Student: The target is an anti-anti-sigma factor from Actinomycetospora, possibly just one domain of it: MDVHPRAVRIRMYGDLDAGAAPRLHRVLTDTIAQVVEGPRTSVVRMTIDLEAVDLLAAAGMTVLLRARGVAESHGLDWVVCVNPRGRRALTMAGLDGALLLRR

The starting nanobody, numbered sequentially along its chain, is: QVQLVESGGGSVQPGESLRLSCQASGRASDKQLPAWYRQAPGKQRELVARIIDEIVFIYGDSAWGRFTISRDNTRNTVYLQMTSLNVEDTAVYYCNGDRKRGEGSKGKPDYWGRGTQVTVSS

Here is the predicted structure of the unmutated complex.
Amino acid sequence: MDVHPRAVRIRMYGDLDAGAAPRLHRVLTDTIAQVVEGPRTSVVRMTIDLEAVDLLAAAGMTVLLRARGVAESHGLDWVVCVNPRGRRALTMAGLDGALLLRR
Amino acid sequence: QVQLVESGGGSVQPGESLRLSCQASGRASDKQLPAWYRQAPGKQRELVARIIDEIVFIYGDSAWGRFTISRDNTRNTVYLQMTSLNVEDTAVYYCNGDRKRGEGSKGKPDYWGRGTQVTVSS
């Protein structure tokens, strides 16, 4: 029996660098707030789909880490999907464990 | 006033594709966050997809991996490309224009089209 009947996926394109980080922060912050405050449309999982993103820079990783902390503090499942290049970037930064496994 | 007109619905068999279009007309359409919603009989309306900006998109879980929202600003048209359709996708699909978040947008109404029927049956 599936215990996660509602989910949203945030799909991003292009590069997640210092220029995109403020927008990503705003979108993630707003989405988490809407999920927490919407009882009839309760979402229990947020999937951050970065498979179309080829450049994942440090500023983007920082935003993702902060957003994960906020989502988890509200009991939301957090899932990040990256392509092989994104996985390598996270590994080089030492953040693959922190960001890639759902729990 | 902004008017949204959906088109492209129809009857198809499972596994087929459809492309829905939403034509916007009116004066303030460039300030809306375009979205597609759907409503099956007896169910609540649900988000299918929304464009946040040029590189950030939100998809409902039911649309994941199969549906793509896009926009052509020169035609004031928003599209929903649907692939691998199944019976559970049968619904009326609505185009929506939610206002951008920010000061001064609170309390302003969203814009909705009349909907276009998609029926998947075999």

Tutor: Every structure here, and every verdict on whether binding rises, falls or holds, is computed rather than measured.

Student: Quick sanity check on the binder replacement F57G: gain, loss, or wash?

Tutor: A predicted loss. F57, in CDR2, rests against the target's Y13 and makes a backbone hydrogen bond with its R11. The mutant has no reliable modelled pose. Glycine removes the ring and loosens the backbone, and either could matter.

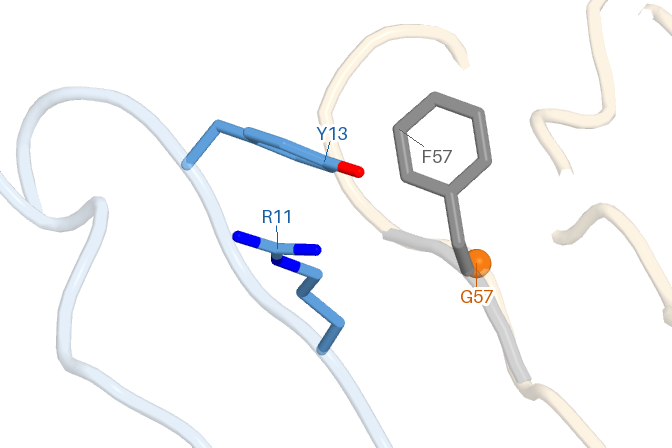
F57G near target R11 and Y13, with the old side chain gray, the new one orange and target residues blue. In every panel, a dashed line is a polar contact in that particular model; the text goes by what most predictions agree on, which may be fewer bonds.

Student: Imagine a binder that differs from the running best only by R101K. How would its affinity compare?

Tutor: Predicted affinity is comparable. In CDR3, R101 only grazes the target's D30 and Q34, and lysine similarly brushes R26 and D30. The charge is preserved, and little seems to depend on these contacts.

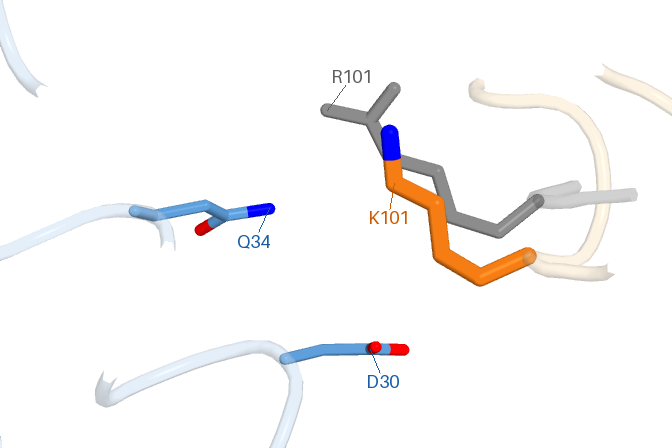
R101K with target D30 and Q34.

Student: Would D53S help or hurt the interaction?

Tutor: It is predicted to hurt. D53, in CDR2, lies against R23 on a target helix and forms a salt bridge with it. With serine, no convincing pose emerges, probably because a neutral side chain cannot replace that charge pairing.

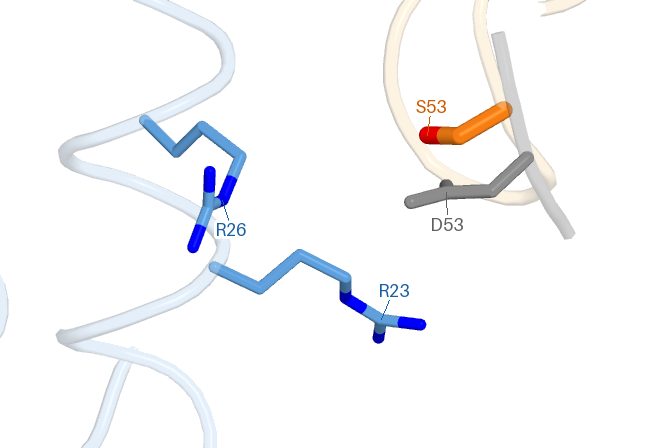
D53S with target R23 and R26.

Student: Is binding lost with Y59G?

Tutor: Predicted binding declines. Y59, in CDR2, bonds backbone to backbone with R9 in a target strand, and the mutant's placement is uncertain. Glycine could still make that hydrogen bond, so its flexibility may be unsettling the pairing.

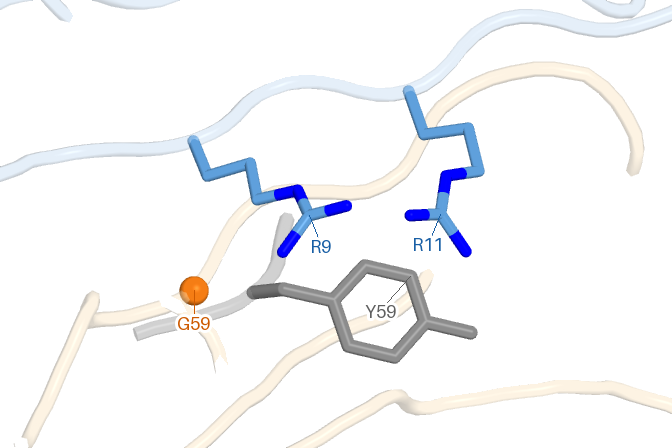
Y59G with target R9 and R11.

Student: Does I58D improve binding?

Tutor: No, predicted binding worsens. I58, also in CDR2, lightly touches the target's V8, R9, I10 and T31. Aspartate leaves no dependable pose. Putting a charge beside the nonpolar V8 and I10 is plausibly costly.

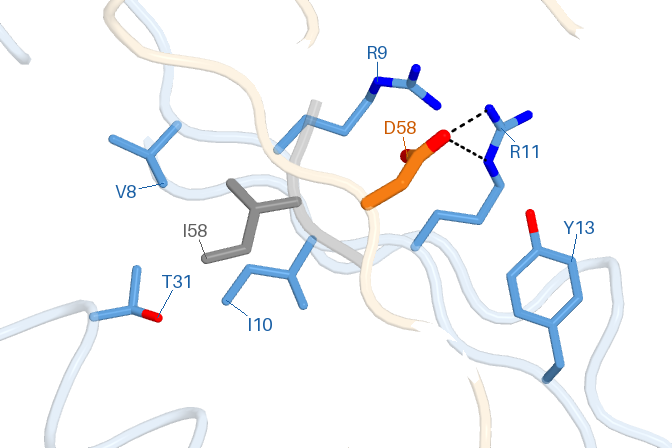
I58D with target V8, R9, I10, R11, Y13 and T31.

Student: Does I52L compromise recognition of the target?

Tutor: No, predicted recognition improves. In CDR2, I52 only skims the target's V27, whereas leucine settles against T31 on the helix. The pose shifts too: binder I58 now nestles against V8 and I10, while binder I55 loses its packing with R23. The gain may come from this overall reseating. I52L joins the running best.

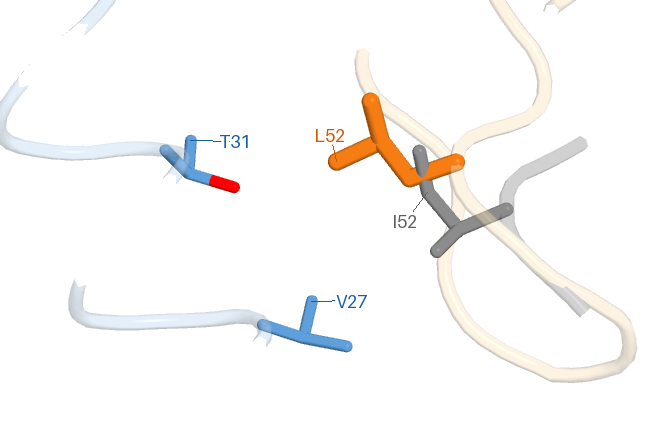
I52L with target V27 and T31.

Student: Quick check on L52K: gain, loss, or wash?

Tutor: A large predicted loss. Leucine's contact with target T31 gives way to a complex that cannot be modelled with confidence. Lysine probably brings a charge into a spot that suits nonpolar side chains.

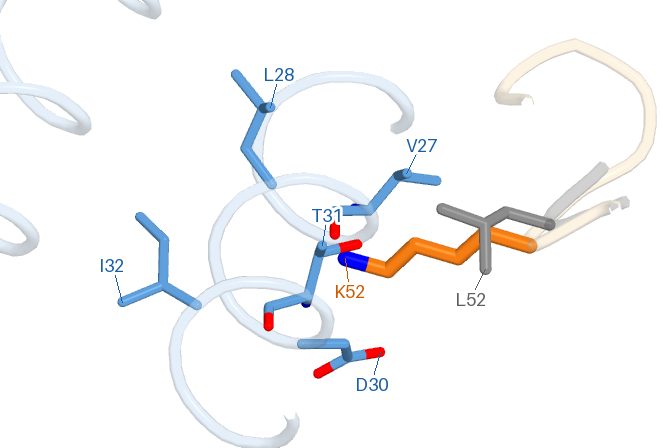
L52K laid onto the earlier design's pose, with target V27, L28, D30, T31 and I32.

Student: Suppose the only difference from the running best is F57T. How would affinity compare?

Tutor: Predicted affinity is lower. Threonine keeps the backbone bond to target R11 but loses the packing on Y13, and a new salt bridge from binder E54 to target R23 does not compensate. Together with the glycine mutant, this suggests that the ring itself contributes.

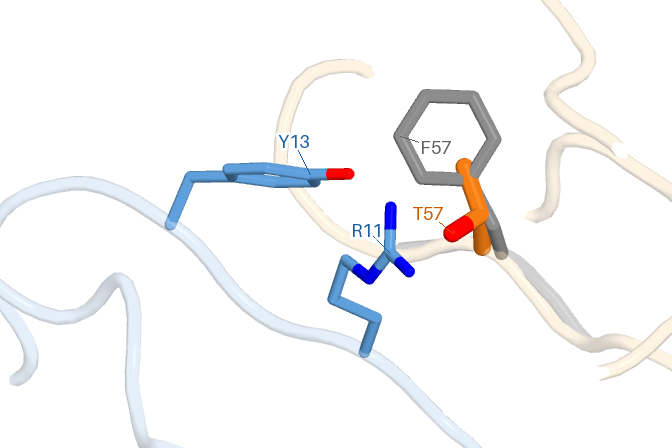
F57T with target R11 and Y13.

Student: Would Y59W help or hurt?

Tutor: It is expected to hurt. Tyrosine supports the backbone bond to target R9, while tryptophan yields no trustworthy pose. Both shrinking and enlarging this residue fare worse, so tyrosine may fit particularly well, though a backbone contact alone doesn't explain why.

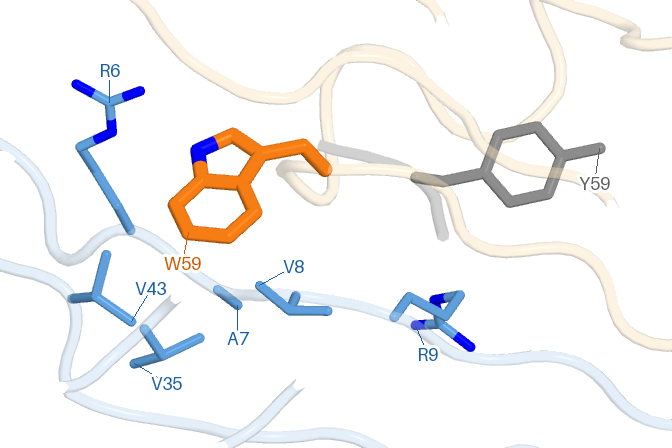
Y59W with target R6, A7, V8, R9, V35 and V43.

Student: Is binding lost with R101L?

Tutor: No, the prediction is that it's preserved. Arginine just reaches the target's Q34 in the running best, and leucine lies against both D30 and Q34. Neither the extra contact nor the missing charge makes a clear difference, so this position looks peripheral.

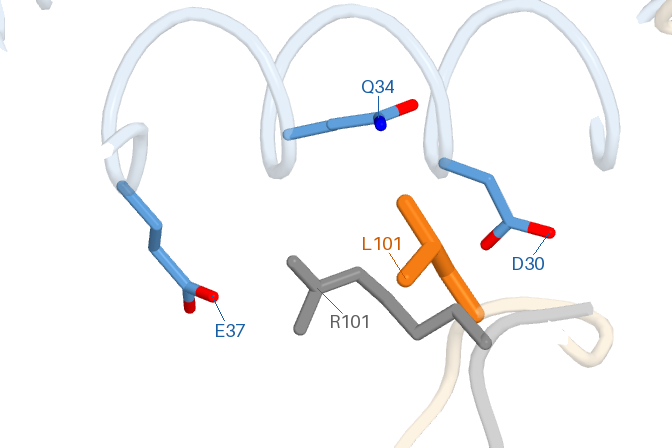
R101L with target D30, Q34 and E37.

Student: Does I58Y improve binding?

Tutor: No, it is computed to make binding worse. Isoleucine now fits against the target's V8 and I10, and the tyrosine mutant finds no secure placement. The ring may be too bulky for that space.

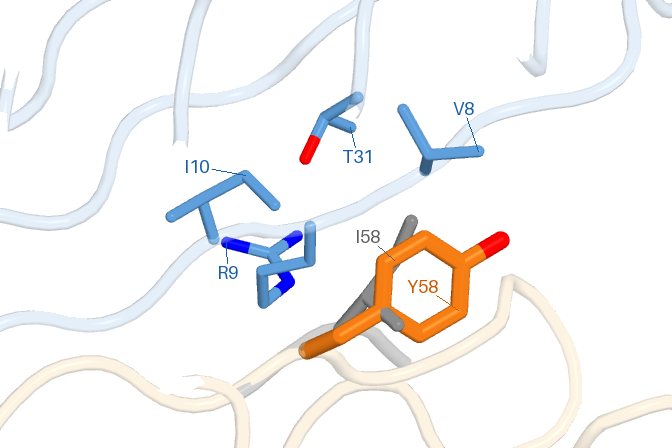
I58Y with target V8, R9, I10 and T31.

Student: Does V56I compromise recognition?

Tutor: No, predicted recognition improves greatly. In the running best, this CDR2 valine packs only against target V27. Isoleucine keeps that contact and also reaches M12 on the strand and R23 and L24 on the helix. The extra carbon likely helps fill a largely nonpolar space between strand and helix. V56I is carried forward.

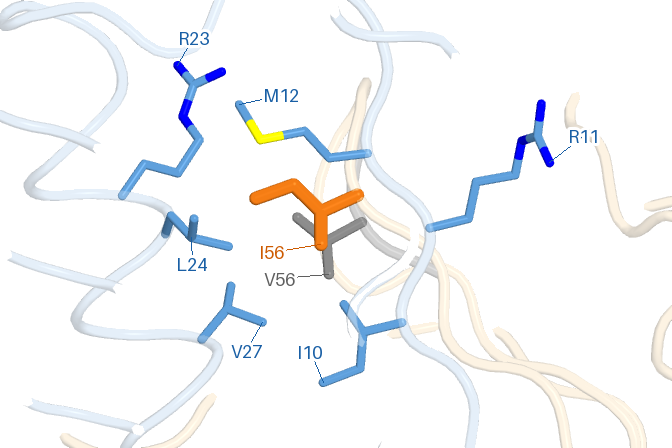
V56I with target I10, R11, M12, R23, L24 and V27.

Student: And I55K: gain, loss, or wash?

Tutor: A predicted gain. At this CDR2 position, isoleucine and lysine both lean on the target's Y13 and hydrogen bond to it through the backbone. Lysine's long carbon chain can lie along a ring, but the unchanged contacts don't explain the improvement. I55K is kept.

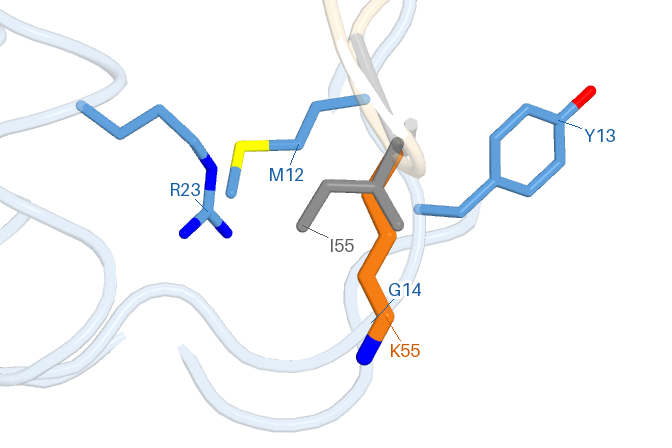
I55K with target M12, Y13, G14 and R23.

Student: Picture the running best with only I58V changed. How would affinity compare?

Tutor: It is modelled as lower. Isoleucine's packing against target V8 and I10 dwindles to a glancing touch of R9 and I10. Valine seems too short, so with aspartate and tyrosine also faring worse, this site appears selective for both size and chemistry.

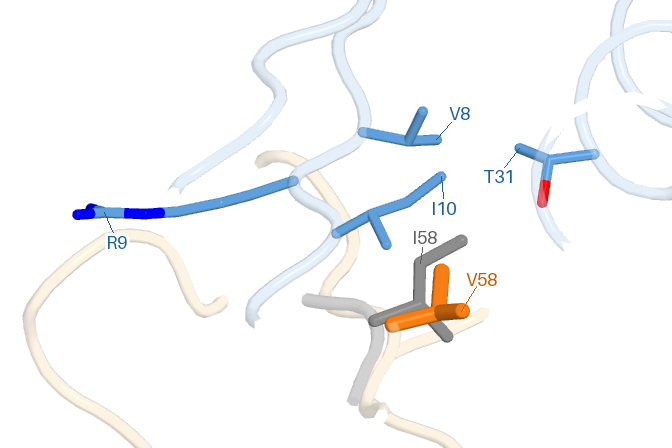
I58V with target V8, R9, I10 and T31.

Student: Would L52V help or hurt?

Tutor: Neither, really, in the predictions. Leucine by now sits against target V27, and valine does the same. The pose moves and binder I58 loses its packing on V8, without a clear penalty. The running best keeps leucine.

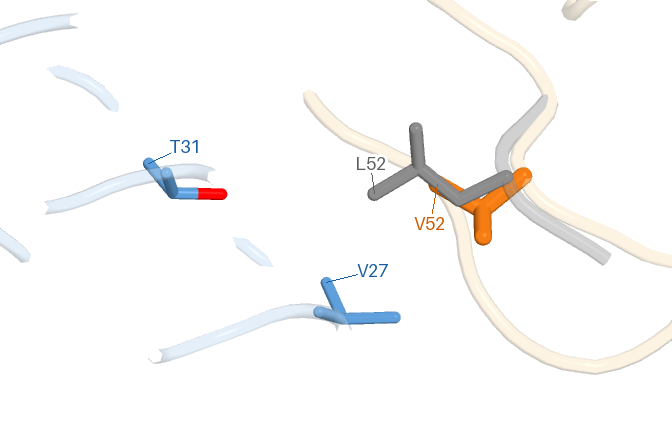
L52V with target V27 and T31.

Student: Is binding lost with E54D?

Tutor: No, it's expected to be preserved. Neither acid makes a lasting target contact at this CDR2 position, so shortening the side chain plausibly disturbs little. E54 stays.

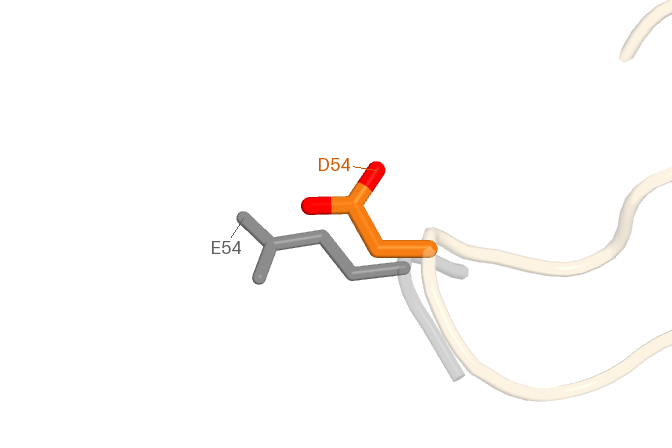
E54D, with no target residue close enough to be drawn.

Student: Which design is best overall?

Tutor: The one combining I52L, V56I and I55K. It is predicted to bind far better than the start, with moderate confidence in the modelled interface. Its sequence is: QVQLVESGGGSVQPGESLRLSCQASGRASDKQLPAWYRQAPGKQRELVARILDEKIFIYGDSAWGRFTISRDNTRNTVYLQMTSLNVEDTAVYYCNGDRKRGEGSKGKPDYWGRGTQVTVSS

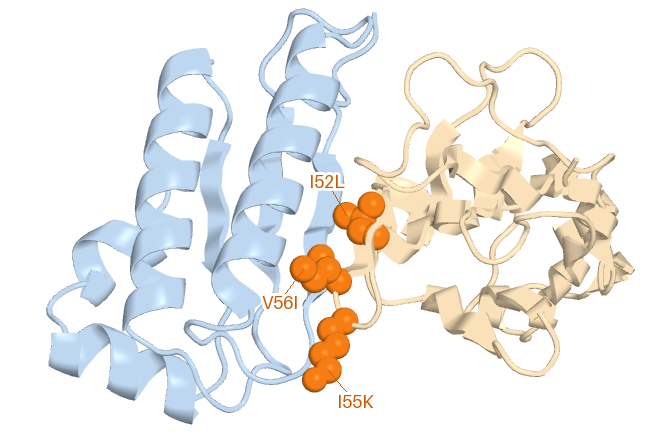
The whole final complex, with the target pale blue, the binder pale orange and side chains that differ from the start as orange spheres.

Student: So what does this target want from a binder?

Tutor: The predictions favor a binder that runs alongside the target's strand and reaches across to its helix, mainly through CDR2. Binder K55, F57, Y59 and framework D61 make backbone bonds with target Y13, R11, R9 and A7, respectively. Framework W64 also rests on R9, though neither framework position is varied here.

For the binder's side chains, they favor isoleucine at 56, between M12 and the helix, and at 58, against V8 and I10. They also favor leucine or valine at 52 beside V27, aspartate at 53 to pair with R23, phenylalanine at 57 and lysine at 55 against Y13, and tyrosine at 59. Positions 54 and 101 tolerate the replacements tried.

They argue against lysine at 52, losing the charge at 53, small residues at 57, glycine or tryptophan at 59, and an acidic, bulkier or shorter side chain at 58.